Q: A lysine on one helix of the target, a putative SNARE protein from flowering plants, meets two loops of this nanobody. What surrounds it?

Target: MSAELEQIDGEITDIFRALQNGFQKLDKIKDPNRQSKQLEELTGKMRECKRLIKEFDRAIKDEESRNPPEVNKQLNEKKQSMIKELNSYVALRKTYQNSLGNKRVELFDMGTGGSDPVAEDNVQMASGYT

Starting nanobody: QVQLQESGGGLVQPGGSLRLSCAASGFPFRFYGMSWVRQAPGEGREWVSGISFSGDVTDYADSVKGRFTIARDNVKNTLYLLMDSLKSDDTAVYYCAKSRRMTSTRTLDDFDSWGQGTQVTVSS

Predicted complex (target, then binder):
Amino acid sequence: MSAELEQIDGEITDIFRALQNGFQKLDKIKDPNRQSKQLEELTGKMRECKRLIKEFDRAIKDEESRNPPEVNKQLNEKKQSMIKELNSYVALRKTYQNSLGNKRVELFDMGTGGSDPVAEDNVQMASGYT
Amino acid sequence: QVQLQESGGGLVQPGGSLRLSCAASGFPFRFYGMSWVRQAPGEGREWVSGISFSGDVTDYADSVKGRFTIARDNVKNTLYLLMDSLKSDDTAVYYCAKSRRMTSTRTLDDFDSWGQGTQVTVSS
Repeated sequence: MSAELEQIDGEITDIFRALQNGFQKLDKIKDPNRQSKQLEELTGKMRECKRLIKEFDRAIKDEESRNPPEVNKQLNEKKQSMIKELNSYVALRKTYQNSLGNKRVELFDMGTGGSDPVAEDNVQMASGYT
Repeated sequence: QVQLQESGGGLVQPGGSLRLSCAASGFPFRFYGMSWVRQAPGEGREWVSGISFSGDVTDYADSVKGRFTIARDNVKNTLYLLMDSLKSDDTAVYYCAKSRRMTSTRTLDDFDSWGQGTQVTVSS
């Protein structure tokens, strides 16, 4: 089991903790400008988490031939749990974006890039279940 | 569903020994750090011992170091705590806890699943 997998796992887990704490904090912020800035920061963390999950997947594939098939299956199950957790934060962010959209006129420039930066390709969810 | 089932608790005399087990299912056990956490009556939860996903790294609270041994069997998906030289202060409910991480952690907030606990009573 490579030290790279352990390192990426730690980085992803740290981001999930930061996302959990950040959304709890967001719920208590009343100032729309501060709320928008906090939402932008959380979006950046989700983007980085997605990148790290892709790196975790690459690292699994890099050692796939060296592992028993059951070990590879279990690593992929761990990856899928990471994807599921990230998707829950994507959904949660969307509820806050909708609320802000209803209340603001000029808070739109939050760094989302005009599209949902984590809403694309969840191919692992479609292909990894059954 | 993650399931953690502790067993092996009971009543022992001071200086006695117990072996706790925790049967794990519903997740790829071999890729998660695990811990034992105890709670004495009327007190908060106290981290006791932790073990990394592979078993290569173990850690112990100062109060149990040298007396307790944590181990895991990744084939049987089972976590163990061997408790020697038991004292009345060790009386507590002992919980099996699953970390979000592959590595050992003392941080209770990193545990995302808990068993129901098993009672250990050391009568003096």

A: That is the target's Lys78, touched by the binder's Tyr32 in CDR1 and Met102 in CDR3. The site around it is largely helical and rich in charged residues. Numbering is sequential along each chain, not by an antibody scheme. Every structure and every shift in binding here is computed, not measured.

Q: What do R30E, M102V and D109Q do together?

A: Predicted affinity falls, so the start remains the working design. There, binder Arg30 rests on target Gln74, Met102 lies against target Glu6, Asp9 and Lys78, and Asp109 grazes target Arg17. The mutant has no reliable placement, and no single change can be blamed.

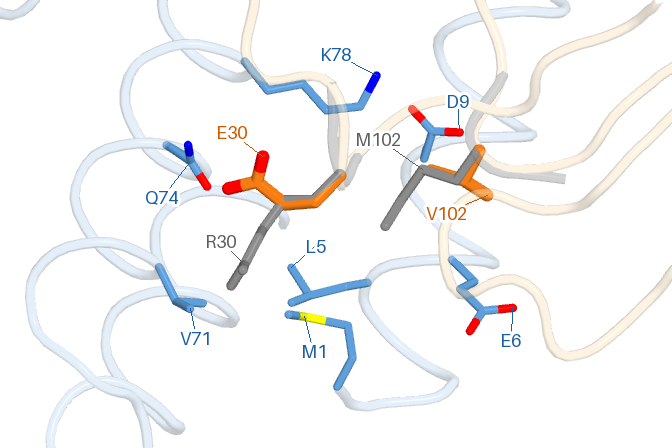
M102V and R30E are overlaid on the earlier pose, with old side chains gray, new ones orange, and target residues, including Asp9 and Gln74, blue. Here and below, any dashes link polar atoms that lie close in one sampled model; a bond that most other predictions lack is treated as absent in the text.

Q: What about F31I with R101H?

A: The calculation disfavors the pair. Binder Phe31 contacts target Met1, Gln74 and Leu75, while Arg101 forms a salt bridge with target Asp14. The new contacts are uncertain, but a shorter, mostly neutral histidine would probably lose that bridge.

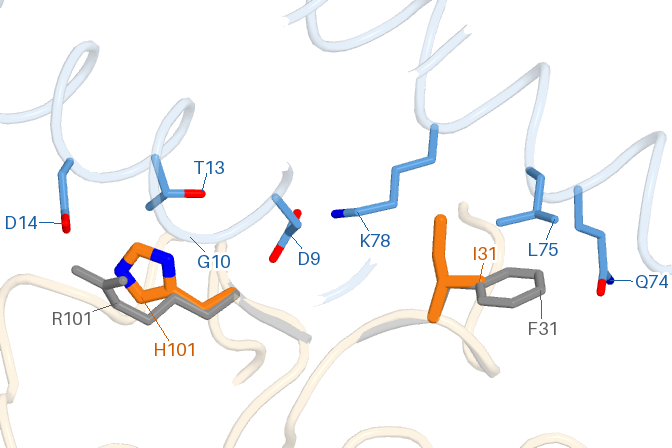
F31I and R101H are overlaid on the earlier pose near target Asp14, Gln74 and Leu75.

Q: And R30S, F53R and R100L?

A: This mutant is predicted to bind more weakly. It replaces the side chain on target Gln74, the CDR2 ring on target Met1 and Glu6, and the arginine paired with target Glu85. Without a dependable pose, their roles stay unresolved.

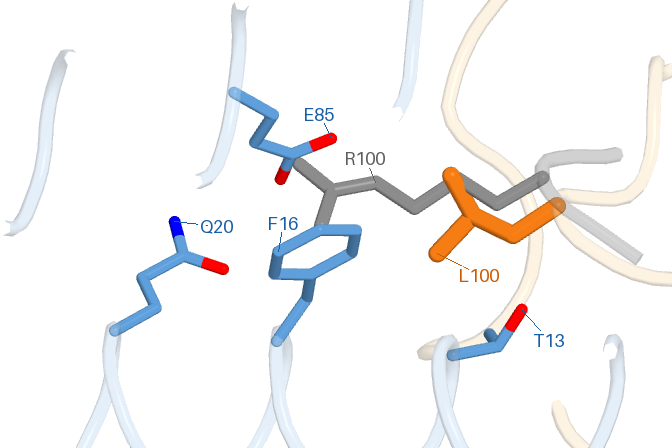
R100L appears with target Thr13, Phe16, Gln20 and Glu85.

Q: How does F31W fare alone?

A: It is predicted to destabilize the complex. Tryptophan keeps an aromatic surface but may be too bulky where phenylalanine meets the target's Met1, Gln74 and Leu75. Its own position is uncertain.

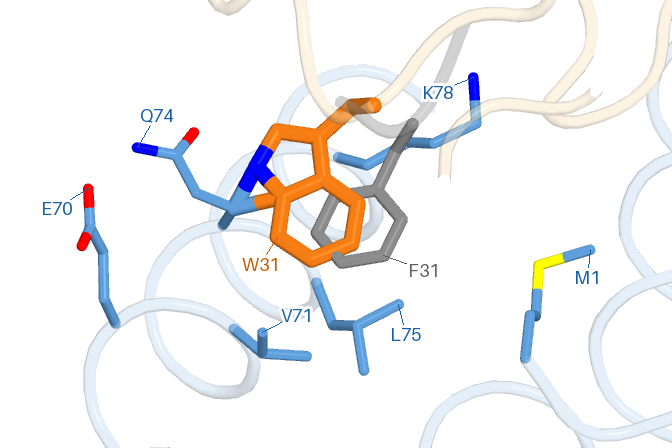
F31W is shown beside target Met1, Gln74 and Leu75.

Q: What of F31I, R101Y and M102I?

A: Together they are predicted to be harmful, and no trustworthy pose emerges. Tyrosine cannot supply arginine's charge to target Asp14, and branched isoleucine may fit less readily than flexible methionine beside target Asp9. Neither effect is isolated.

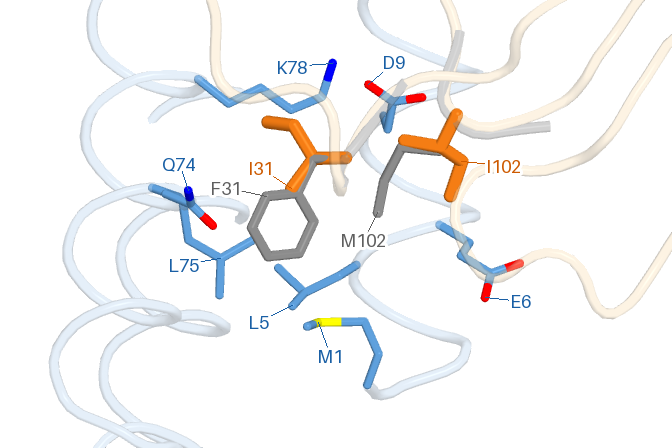
M102I and F31I are overlaid on the earlier pose near target Asp9, Leu75 and Lys78.

Q: Suppose the changes are R100L and T107G?

A: Predicted affinity rises sharply, and this becomes the working design. Binder position 100 trades its salt bridge with target Glu85 for leucine packing against target Arg17, while Gly107 gives up threonine's contact with that same arginine.

The nanobody also shifts. Its Arg30 now pairs with target Glu77, and its Phe31 leaves target Met1 and gains Glu77 and Lys78. Glycine may give CDR3 room to settle differently, though either change could be responsible.

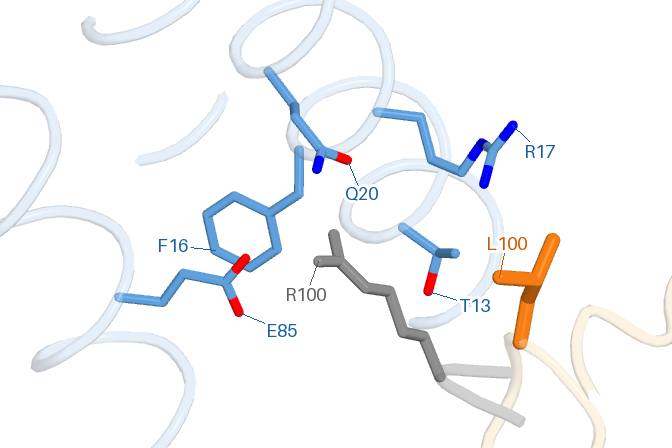
R100L is shown among target Thr13, Arg17, Gln20 and Glu85.

Q: From there, what do P28T, R30S and L100R do?

A: The calculation favors them, and all are carried forward. Binder position 28 has no lasting contact before or after, and Ser30 drops the bridge to target Glu77. The restored Arg100 lies along target Thr13 and Arg17, despite the latter's like charge. These contacts do not readily explain the gain, but leucine at 100 is evidently dispensable.

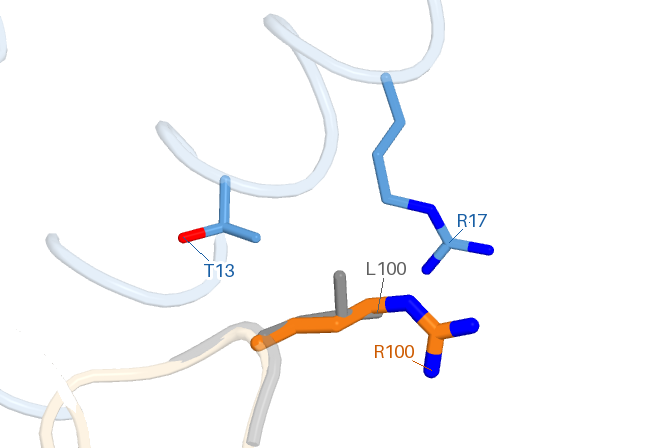
L100R appears beside target Thr13 and Arg17.

Q: How about F31S and M102N?

A: Much weaker binding is predicted. In the working design, Phe31 covers target Glu77, Lys78 and Ser81, and Met102 nestles among target Met1, Asp9, Phe56 and Lys78. Smaller polar side chains probably sacrifice that packing, although the mutant cannot be placed reliably.

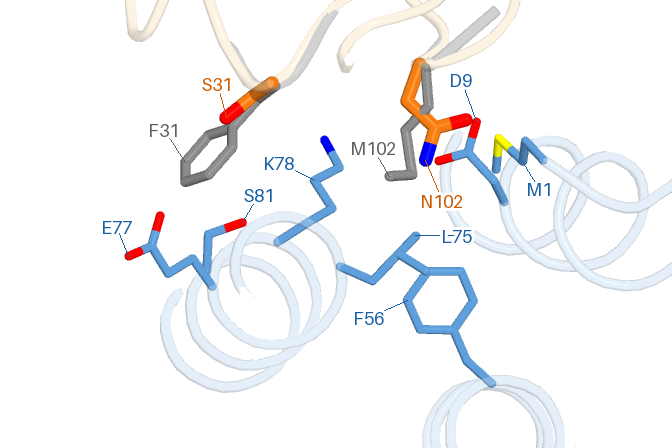
M102N and F31S are overlaid on the earlier pose near target Phe56, Glu77 and Lys78.

Q: And F31Y with S54G?

A: They are predicted to destabilize the complex greatly, leaving its arrangement uncertain. Tyrosine adds a hydroxyl to the ring that lies on target Glu77 and Lys78, while glycine replaces a serine that only brushes target Val71 and Gln74. An awkward hydroxyl or a looser CDR2 could be the cause.

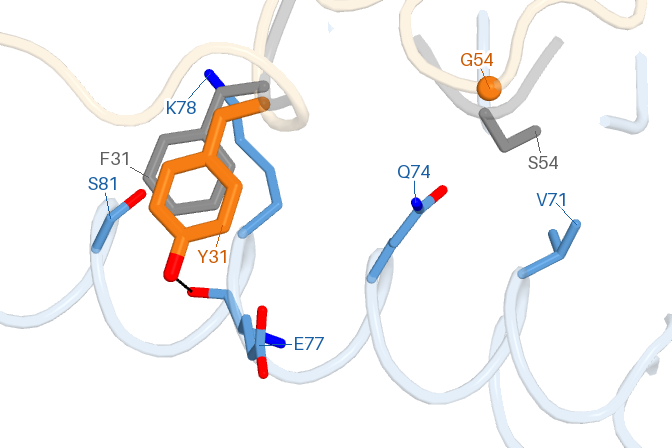
F31Y and S54G are shown with target Val71, Gln74, Glu77 and Lys78.

Q: What happens with F31E and T103N?

A: Predicted affinity falls steeply. Binder Glu31 keeps none of the ring's contacts, perhaps being repelled by target Glu77, and Asn103 loses threonine's hydrogen bond to target Glu6. The nanobody moves, taking its Arg100 off target Arg17 and its Arg101 off target Gly10.

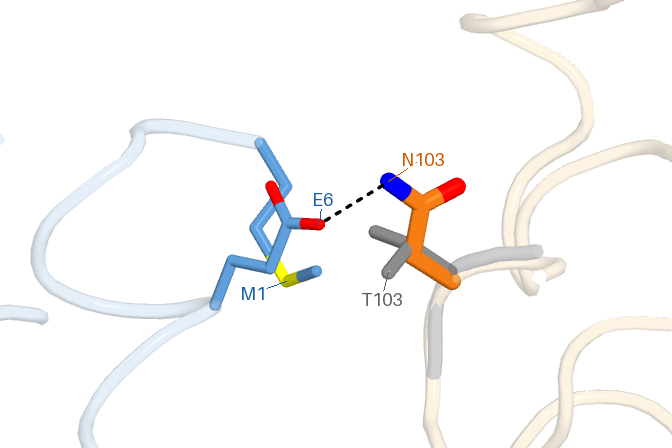
T103N appears near target Met1 and Glu6.

Q: What about F53T and S54V, both in CDR2?

A: The calculation strongly disfavors them. Binder Phe53 rests against target Met1, Gln74 and Leu75, a surface threonine is probably too small to cover. Valine at the lightly engaged position 54 may also matter, and there is no clear pose to consult.

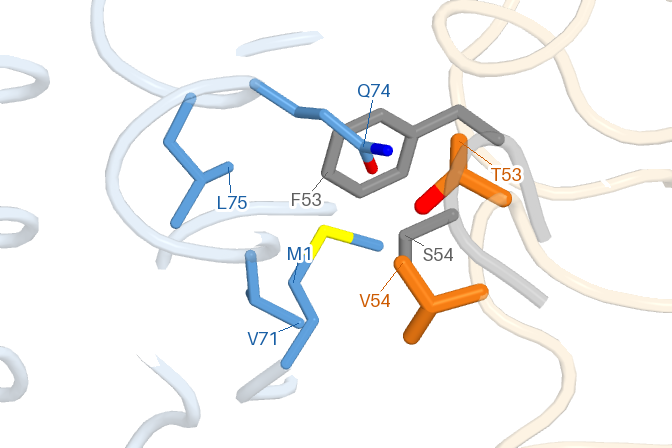
F53T and S54V are shown beside target Met1, Val71, Gln74 and Leu75.

Q: How do F31W, R100A and R101N fare?

A: This set is predicted to be very harmful. It enlarges the ring on target Lys78, trims the side chain along target Thr13 and Arg17, and removes the charge facing target Asp14. Any of these could contribute, and the new contacts are unresolved.

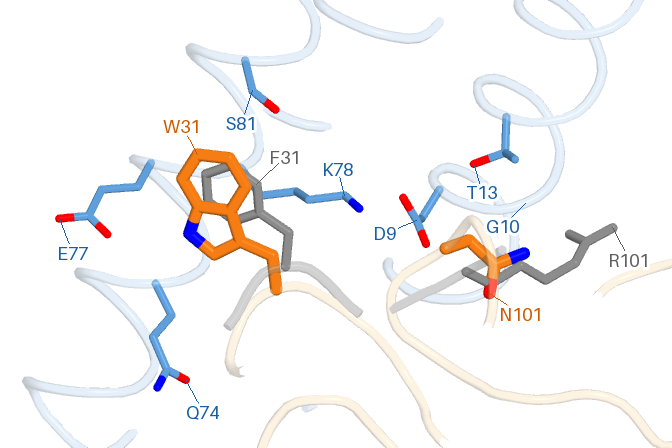
F31W and R101N appear with target Gly10, Thr13, Glu77 and Lys78.

Q: And F31D, S54Q and T103D?

A: The mutant is predicted to bind far more weakly, with no settled pose. Aspartates replace residues that touch the target's Glu77 and Glu6, so charge repulsion is plausible. The effect of binder Gln54 cannot be separated out.

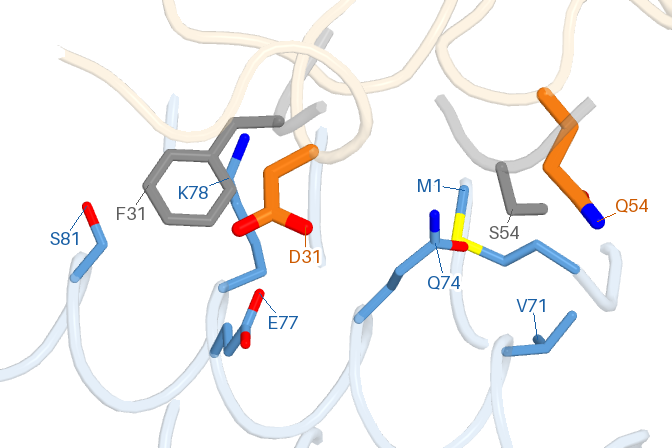
F31D and S54Q are shown near target Val71, Gln74 and Glu77.

Q: What does M102V do by itself?

A: Predicted affinity falls a long way. The binder's methionine reaches target Met1, Phe56 and Lys78 while its backbone hydrogen-bonds to target Asp9. Valine's placement is uncertain, but it is shorter and branches next to the backbone. This single change suggests that hydrophobicity is not enough here without reach or flexibility.

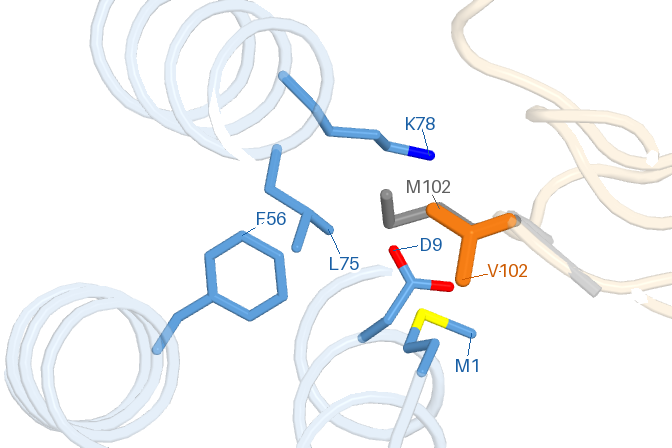
M102V appears among target Met1, Asp9, Phe56 and Lys78.

Q: What of Y32E with S54P?

A: The pair is predicted to destabilize the complex severely. Binder Tyr32 only skims target Lys78, and Ser54 is similarly peripheral, so the old contacts explain little and the new ones are unknown. The loops' shapes may be disturbed.

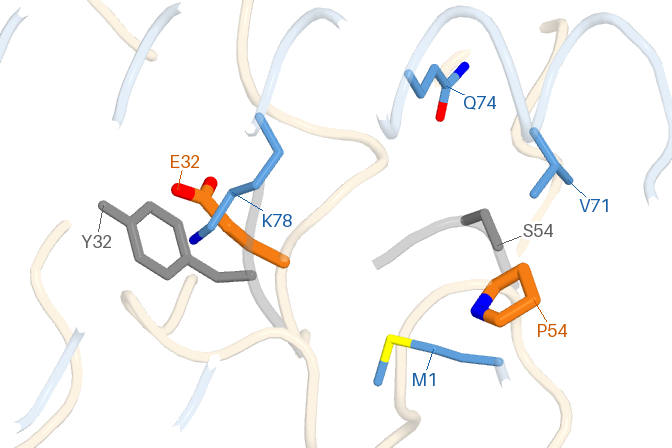
S54P and Y32E are shown with target Val71, Gln74 and Lys78.

Q: How does F31I do alone?

A: It is predicted to bind more tightly and joins the working design. Binder Ile31 keeps target Glu77 and Lys78 and exchanges Ser81 for Gln74. New hydrogen bonds link the binder's Ser30 backbone to target Gln74 and its Arg100 to target Gln20. Its Phe53 trades target Leu75 for Val71, while its Asp56 and Met102 release target Met1 and Phe56, respectively.

A compact aliphatic side chain may fit this helix more snugly than a ring. The earlier mutants containing F31I have other changes and a different background, which may account for their lower predicted affinity.

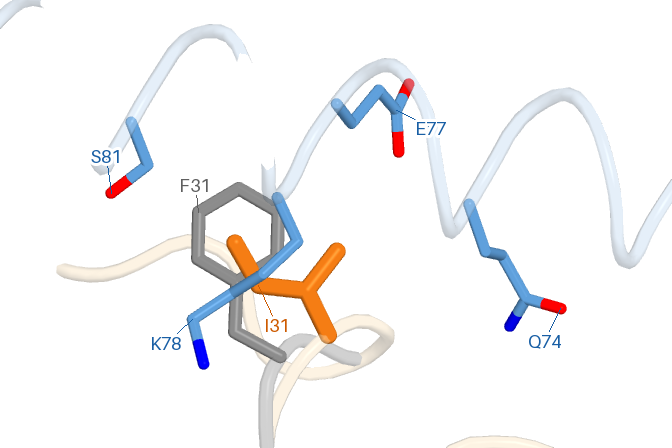
F31I appears beside target Gln74, Glu77, Lys78 and Ser81.

Q: What about R100K and R101Y?

A: They are heavily disfavored by the calculation, with no credible pose. Lysine keeps the charge but may miss arginine's hydrogen bond to target Gln20, and tyrosine cannot form the salt bridge with target Asp14.

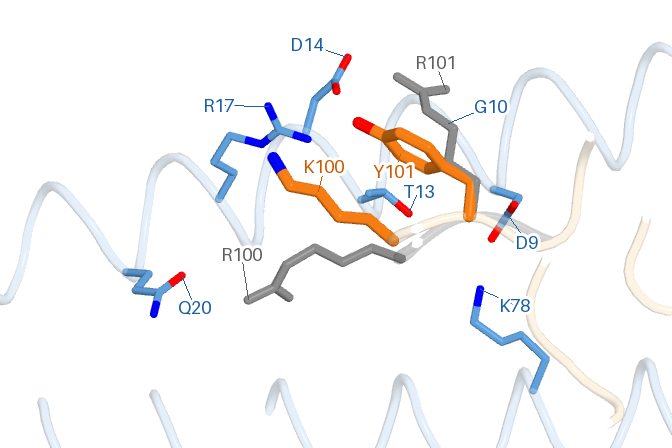
R100K and R101Y are overlaid on the earlier pose near target Thr13, Asp14 and Gln20.

Q: And R100A, R101Y and M102V?

A: Predicted affinity falls sharply. These neighbors in CDR3 otherwise engage target Gln20, Asp14 and Asp9, respectively. The mutant's contacts are uncertain, and since M102V alone is very costly in the preceding design, this says little about the arginines.

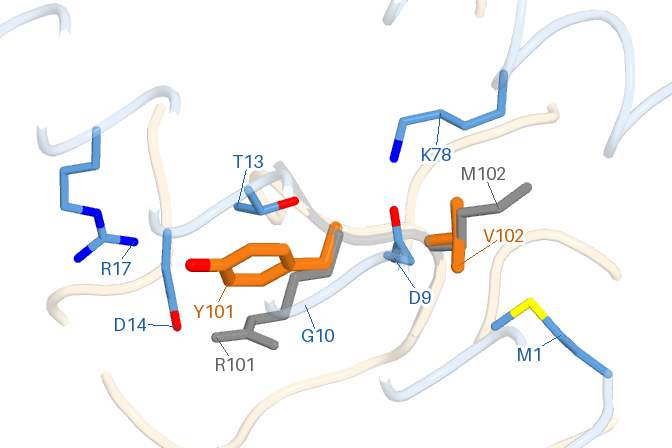
M102V and R101Y are overlaid on the earlier pose near target Asp9, Asp14 and Lys78.

Q: Which design ranks highest overall?

A: The one carrying P28T, R30S, F31I and T107G. It is predicted to bind far more tightly than the start, with a confidently modelled interface.

Its sequence: QVQLQESGGGLVQPGGSLRLSCAASGFTFSIYGMSWVRQAPGEGREWVSGISFSGDVTDYADSVKGRFTIARDNVKNTLYLLMDSLKSDDTAVYYCAKSRRMTSTRGLDDFDSWGQGTQVTVSS

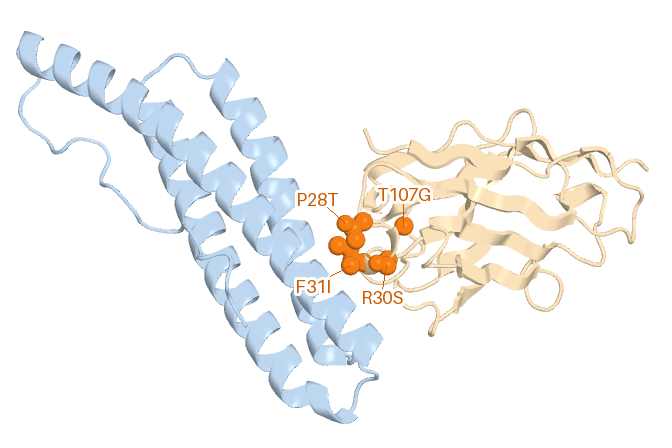
The final complex shows the target in pale blue and the binder in pale orange, with side chains that differ from the start as orange spheres.

Q: So what does this target want from a binder?

A: The predictions favor a CDR3 with long side chains. Binder Arg100 hydrogen-bonds to target Gln20, Arg101 pairs with target Asp14, and flexible Met102 lies among target Met1, Asp9, Leu75 and Lys78. In support, binder Thr103 touches target Glu6, while the binder's Asp109 backbone and Asp110 side chain hold target Arg17. Glycine at binder position 107 accompanies the large gain, though it is never tested alone.

In the other loops, the predictions favor compact, nonpolar isoleucine at 31, against target Gln74, Glu77 and Lys78, and keeping phenylalanine at 53, against target Met1, Val71 and Gln74. The clearest things to avoid in the binder are valine at 102 and tryptophan at 31. Polar or acidic residues at 31, loss of Arg101, and changes at 53, 54 or 103 are also disfavored, but that evidence comes only from combined changes.